Mutating a nanobody against an Agaricales WGR domain-containing protein

Target, a WGR domain-containing protein from Agaricales: MSSTKRSTKSGPKSRYQIIKDGWGSRTNFQYSYGLKMTPEDIEEGNRILEAFEEQEKLEWEEANKNK

Starting nanobody, numbered sequentially along the chain: QVQLVESGGGLVQAGGSLRLSCAASGRTFRLVMMGWFRQAPGKEREIVGAIRLYRDGTYYADSVRGRVTISRDYAQNTVYLQMNSLKPEDTAVYYCAAAGRRTENLEILESDVDYWGQGTQVTVSS

Backbone model:
Amino acid sequence: MSSTKRSTKSGPKSRYQIIKDGWGSRTNFQYSYGLKMTPEDIEEGNRILEAFEEQEKLEWEEANKNK
Amino acid sequence: QVQLVESGGGLVQAGGSLRLSCAASGRTFRLVMMGWFRQAPGKEREIVGAIRLYRDGTYYADSVRGRVTISRDYAQNTVYLQMNSLKPEDTAVYYCAAAGRRTENLEILESDVDYWGQGTQVTVSS
């Protein structure tokens, strides 16, 4: 299990870290949402990941606004 | 962790129109489909239609095809059901449903539903 705080001064979690922390692999991420690894479903997965990335960015900004 | 709140139900005359709304709150970024089911008195609950949240794509049951439109507010996780040319047989409690898994044909089965609203009554008088 990672012990690195995601909201520290290193920046918000990357897409890679979001996937790894939550699902372990891109394939597991896709299958958890009923998505396949086809190009169309990968694009849908990317849109979901954009929402996770936005949430991570907002949380990082909140954690770092009182530097 | 998700709450769904329906609104817009009521009494309408046959041939009329109604727009239902479903507002989702909570951990909504885990959802990938939303839709509407209905249950008429003495009948099993049945799907009305569904919409993908992260790509274009809708599903409509044959009984309502051409008479309803599902749309989404891109600023909020709010899904709408516009119903036109209403018939007395459309009288039912309408339920908002949300799922964290995309289905192959976009038809949400009851077993796919992770969250339900409490329902809103639609009554179509002749």

All structures and binding effects described here are computed, and none has been measured.

Step 1. R30D reverses the charge of the binder's Arg30, a CDR1 residue that only grazes target Tyr33 and Phe52. In this binder, R30D is predicted to reduce binding sharply. The variant has no reliable pose, and such faint contacts do not explain the loss. The starting design remains the incumbent.

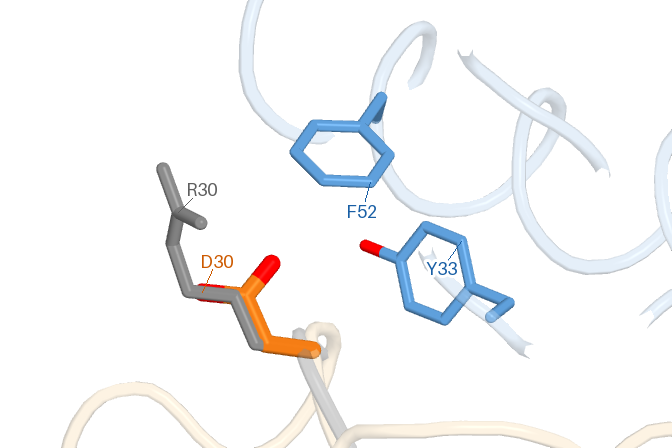
R30D overlaid on the incumbent's pose near target Tyr33 and Phe52, with the old side chain gray, the new one orange and target residues blue. Throughout, dashed lines are the polar contacts of just the one model drawn; the text counts only contacts that most of the models share.

Step 2. V32L+Y54R+G100R alters all three binder loops. Val32 (CDR1) packs against target Tyr33 and Ile48, while Gly100 (CDR3) brushes target Ser32 and Tyr33. Tyr54 (CDR2) lies on the target's helical Arg47, Ile48 and Ala51, with a backbone hydrogen bond to Arg47. Due to these mutations, the modelled interaction is undermined, and the incumbent stays. No dependable pose emerges. An arginine beside target Arg47 could be repelled, but no single mutation can be blamed.

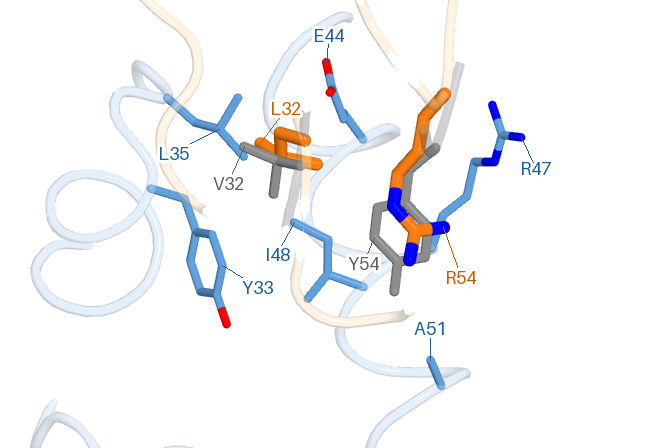
Y54R and V32L with target Tyr33, Arg47, Ile48 and Ala51.

Step 3. R102V replaces a CDR3 arginine that forms salt bridges with target Asp41 and Glu44, packs against Leu35 and shares a backbone-to-backbone hydrogen bond with Tyr33. With R102V, predicted binding weakens, so Arg102 is kept. The variant's placement is uncertain. Valine probably lacks both the reach and the charge to engage the two acids.

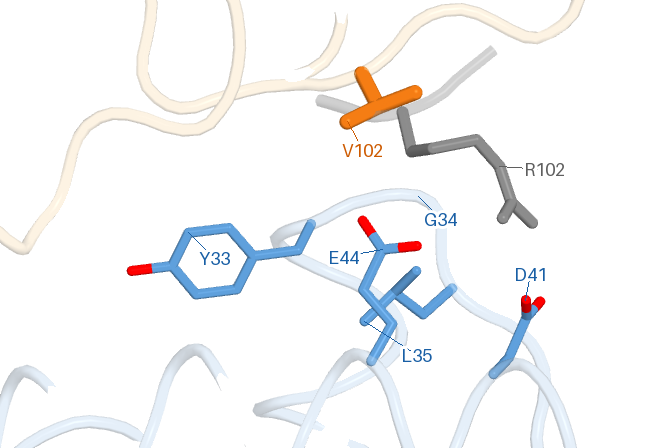
R102V with target Tyr33, Leu35, Asp41 and Glu44.

Step 4. Y54V+G100N+R101N changes the binder's Tyr54, on the target helix, and its marginal Gly100. It also replaces Arg101, which hydrogen-bonds to the backbone of target Tyr31 and Ser32 and rests against Tyr33. This variant is predicted to show much weaker binding than the incumbent, and it is dropped. It has no trustworthy pose, perhaps because shorter side chains at 54 and 101 give up two contact patches together.

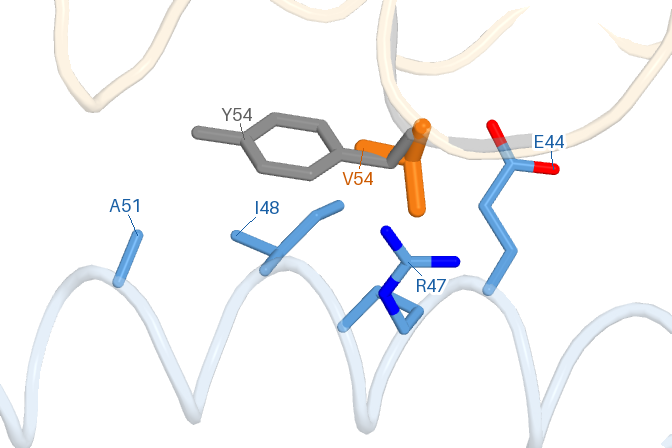
Y54V overlaid on the incumbent's pose near target Arg47, Ile48 and Ala51.

Step 5. G100K puts a long, positive side chain on the binder's Gly100, which barely reaches target Ser32 and Tyr33. In this binder, G100K boosts predicted binding, and the variant becomes the incumbent. Lys100 only skims target Tyr33, so direct contacts do not explain the gain. Replacing the flexible glycine with lysine may help shape CDR3.

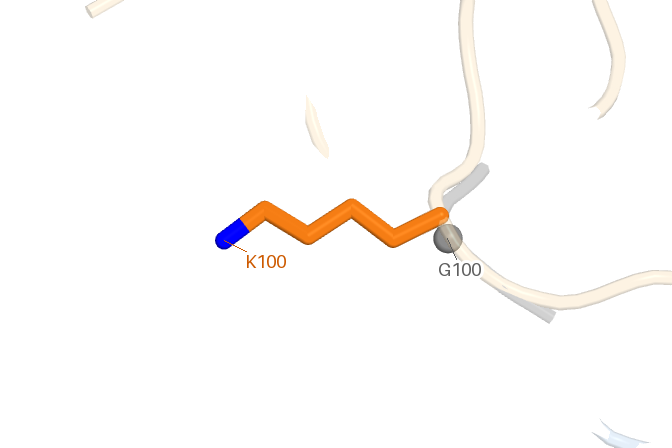
G100K, with no target residue close enough to be drawn.

Step 6. R52I+R102Y+E104Y replaces three charged binder residues. In the incumbent, Arg52 (CDR2) pairs with target Glu40 and Glu44, Arg102 with Asp41 and Glu44, and Glu104 (CDR3) with Lys36. Due to these mutations, the computed interaction is severely undermined, and none is kept. No reliable pose is found. Neutral side chains cannot form those salt bridges, a likely cause, though each position's share is unknown.

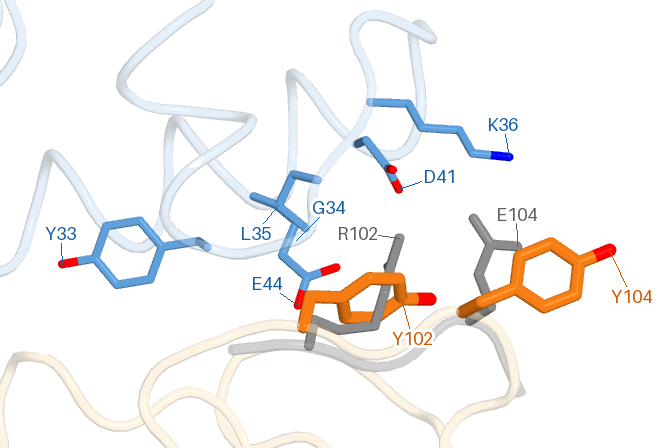
R102Y and E104Y overlaid on the incumbent's pose near target Lys36, Asp41 and Glu44.

Step 7. Y54W enlarges the binder's aromatic ring lying on target Arg47, Ile48 and Ala51. With Y54W, modelled binding weakens, and the incumbent stands. Trp54 keeps those partners and adds target Glu44, while the binder's Val32 loses touch with target Ile48. The bigger ring may shift the fit slightly in this setting.

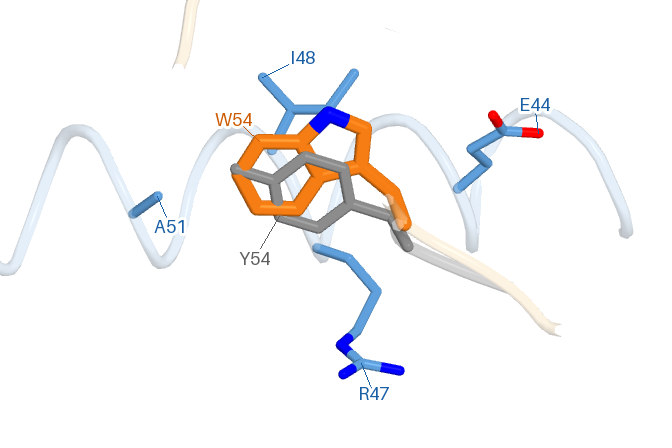
Y54W with target Glu44, Arg47, Ile48 and Ala51.

Step 8. Y54N+R101T shortens the binder's Tyr54, on the same helical patch, and Arg101, which reaches the backbone of target Tyr31 and Ser32. This variant is expected to bind far more weakly than the incumbent, and it is discarded. Its pose is unresolved. As in step 4, small residues probably cannot cover the helix or reach the backbone, but the two effects cannot be separated.

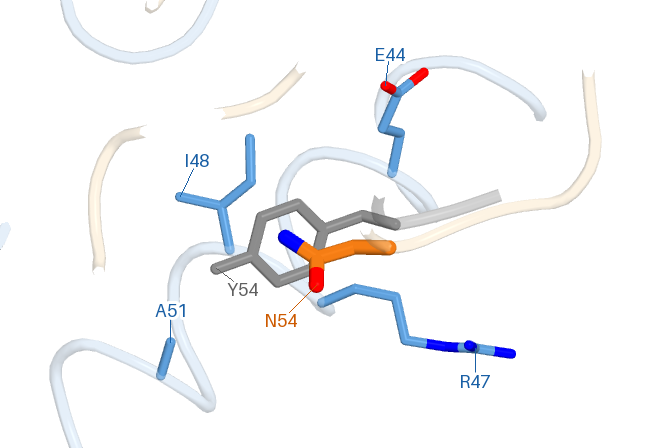
Y54N overlaid on the incumbent's pose near target Arg47, Ile48 and Ala51.

Step 9. F29G+Y54R removes the CDR1 phenyl ring that sits against target Phe52 and Gln55, and swaps the binder's Tyr54 for arginine beside target Arg47. In this binder, the pair is expected to reduce binding greatly, so the incumbent is unchanged. There is no credible pose. Lost nonpolar packing and like-charge repulsion could both contribute.

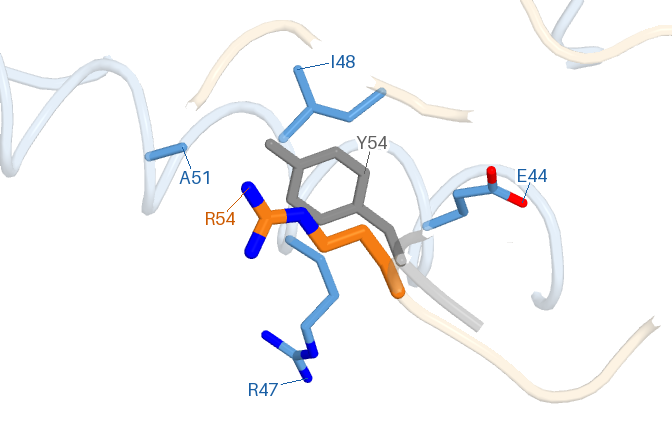
Y54R with target Glu44, Arg47, Ile48 and Ala51.

Step 10. R30D+Y54W+R55I changes the binder's Arg30, which grazes target Tyr33, and Tyr54, on the helix. It also replaces Arg55 (CDR2), which hydrogen-bonds to the backbone of target Glu40 and leans on Glu44. Due to these mutations, the predicted interaction is strongly reinforced, and this variant is the new incumbent. Asp30 and Trp54 keep their predecessors' contacts, and Ile55 packs against target Glu43 and Glu44. The binder's Phe29 gains a backbone hydrogen bond to target Tyr33 and contact with Ala51, and its Arg101 now meets target Gly34. Binder Val32 again leaves target Ile48, so that loss alone cannot explain step 7. R30D and Y54W each fared worse singly, which suggests that the combination seats the loops differently. R55I is not tested alone and cannot take sole credit.

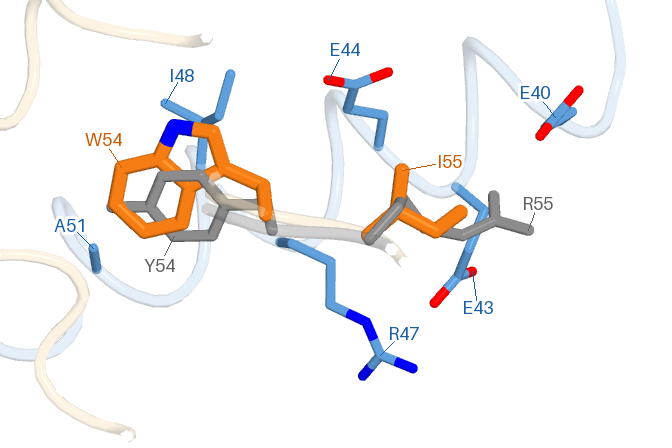
Y54W and R55I with target Glu40, Glu43, Glu44, Arg47, Ile48 and Ala51.

Step 11. R27I+K100V replaces two peripheral binder residues: Arg27 (CDR1), which brushes target Met1, and Lys100, which brushes target Ser32 and Tyr33. With these mutations, computed binding weakens greatly, and the incumbent is retained. No dependable pose remains, which the slight contacts do not explain. Loop shape or the loss of two positive charges may matter.

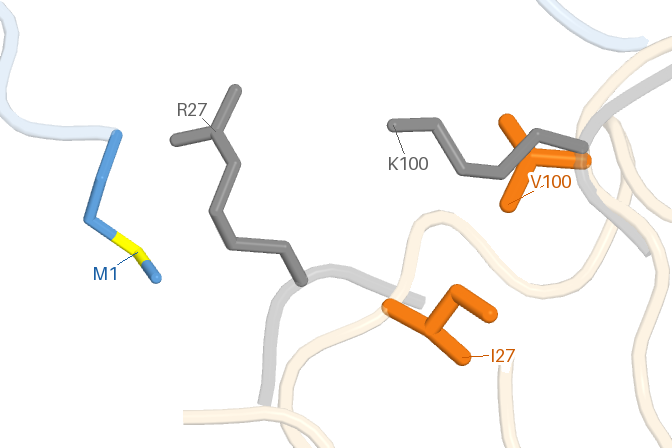
K100V and R27I overlaid on the incumbent's pose, with target Met1.

Step 12. R102M substitutes a long, neutral side chain for the binder arginine that bridges target Asp41 and Glu44 and lies against Leu35. The R102M variant is predicted to show much weaker binding than the incumbent, and Arg102 stays. The pose is again uncertain. Methionine offers much of the length that valine lacked, so the charged, hydrogen-bonding tip is probably what counts.

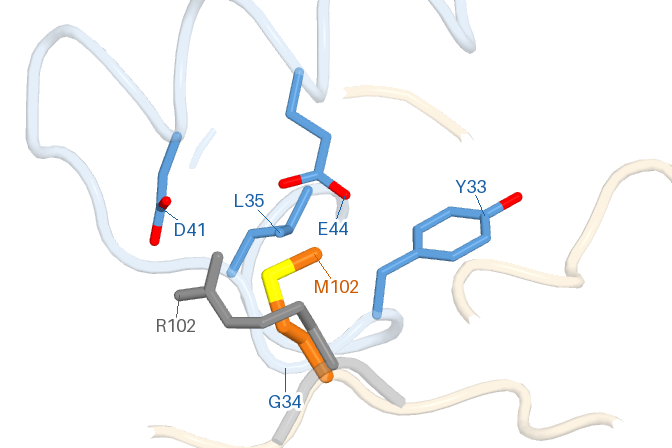
R102M overlaid on the incumbent's pose near target Leu35, Asp41 and Glu44.

Step 13. F29L+I55V trims two nonpolar binder residues. Phe29 contacts target Ala51, Phe52 and Gln55 and has a backbone hydrogen bond to Tyr33, while Ile55 rests on target Glu43 and Glu44. In this binder, the pair boosts predicted binding, and both mutations enter the incumbent. Leu29 keeps every partner except Gln55, and Val55 keeps only Glu44. Smaller side chains may settle more comfortably, though neither mutation is isolated.

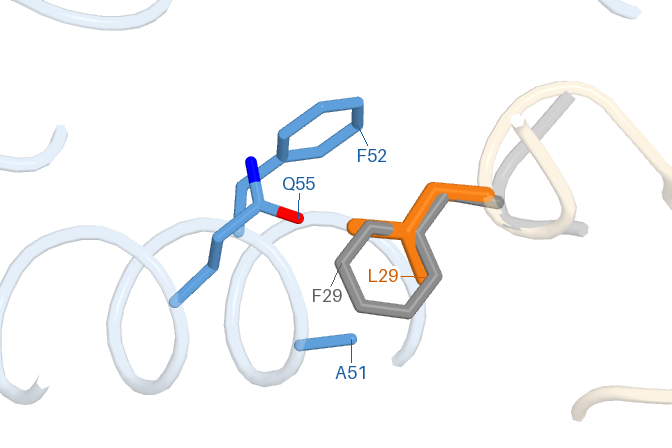
F29L with target Ala51, Phe52 and Gln55.

Step 14. L29D+R102T changes the binder's Leu29, packed against target Ala51 and Phe52, and Arg102, paired with target Asp41 and Glu44. Due to these mutations, the modelled interaction is badly undermined, and neither is adopted. The variant has no reliable pose. Aspartate is costly to bury on a nonpolar patch, although losing Arg102 could be enough by itself.

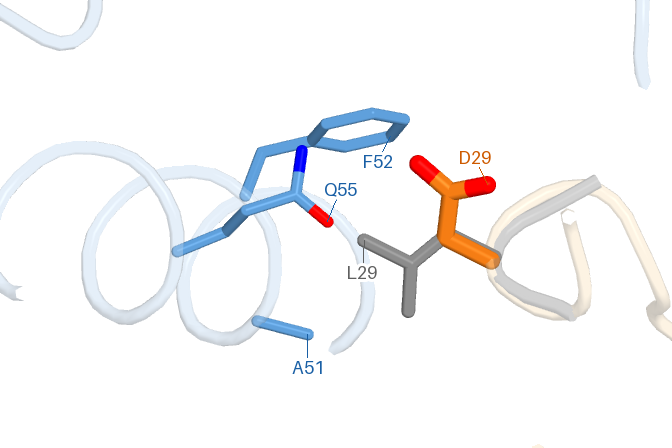
L29D overlaid on the incumbent's pose near target Ala51, Phe52 and Gln55.

Step 15. L29I+L31M+K100Y alters the binder's Leu29, with its packing and its backbone hydrogen bond to target Tyr33, plus Leu31 (CDR1) and Lys100, which both graze that tyrosine. With these mutations, predicted binding weakens sharply, and the incumbent holds. Ile29 packs against target Ala51, Phe52 and Gln55 but lacks the hydrogen bond. Met31 makes no lasting contact, and Tyr100 only skims target Tyr33. Isoleucine's branch near the backbone may disturb CDR1, though losing Lys100 could also matter.

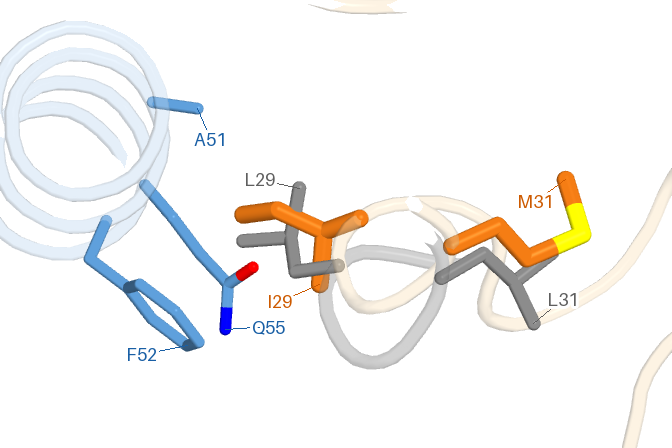
L29I and L31M with target Ala51, Phe52 and Gln55.

Step 16. L29S+R102P replaces the binder's Leu29, on target Ala51 and Phe52, and Arg102, which holds two salt bridges and a backbone hydrogen bond to target Tyr33. This variant is expected to bind far more weakly than the incumbent, and it is set aside. No credible pose appears. Serine offers little nonpolar surface, while proline has neither a charge nor a backbone NH, so both may contribute.

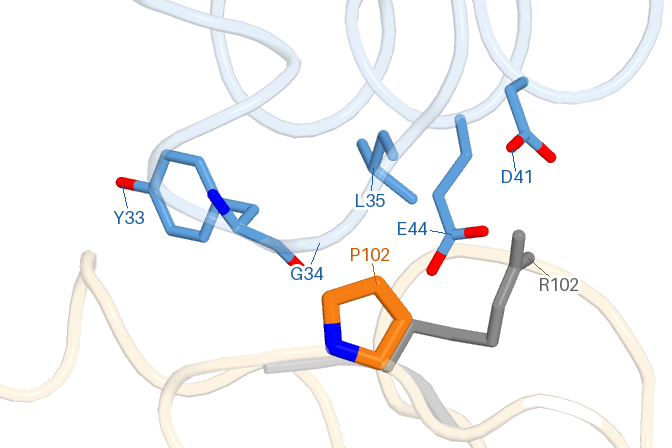
R102P overlaid on the incumbent's pose near target Tyr33, Leu35, Asp41 and Glu44.

The best design is the step 13 variant, which carries F29L+R30D+Y54W+R55V+G100K relative to the start. It is predicted to bind far better than the starting nanobody, with a confidently modelled interface.

Final sequence: QVQLVESGGGLVQAGGSLRLSCAASGRTLDLVMMGWFRQAPGKEREIVGAIRLWVDGTYYADSVRGRVTISRDYAQNTVYLQMNSLKPEDTAVYYCAAAKRRTENLEILESDVDYWGQGTQVTVSS

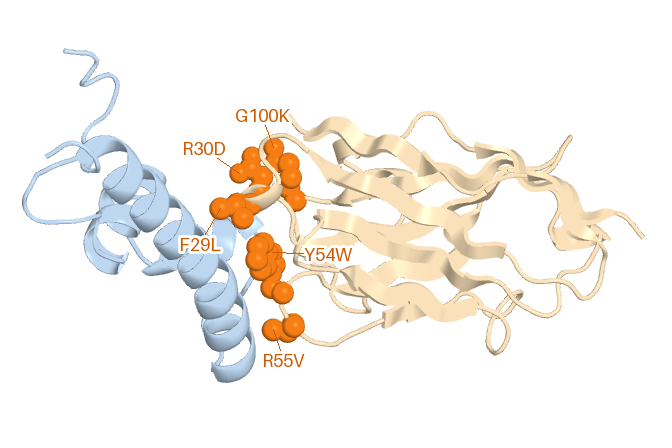
The final complex, with the target pale blue, the binder pale orange and the side chains that differ from the start as orange spheres.

The predictions favor a binder that matches the target's charges. Arg102 on target Asp41 and Glu44 has the clearest support, since every variant lacking it fares worse. Binder Arg52 also pairs with target Glu44, and Glu104 with target Lys36, though neither is tested alone. At the neighboring target surface, the predictions favor keeping Arg101 on the Tyr31 backbone, Val32 against Tyr33, and the backbone hydrogen bonds from binder positions 29 and 102 to Tyr33.

Along the target helix, the predictions favor leucine at binder position 29 for Ala51 and Phe52, and an aromatic ring at 54 for Arg47, Ile48 and Ala51. A small nonpolar residue at 55 suits target Glu44. Trp54 and Asp30 are favored only in combination with the change at 55, and Lys100 helps despite minimal contact.

The predictions argue against neutralizing Arg102. More tentatively, because these mutations come in groups, they disfavor shortening Arg101, replacing Lys100, placing glycine, isoleucine or a polar residue at 29, and placing a small or positive residue at 54.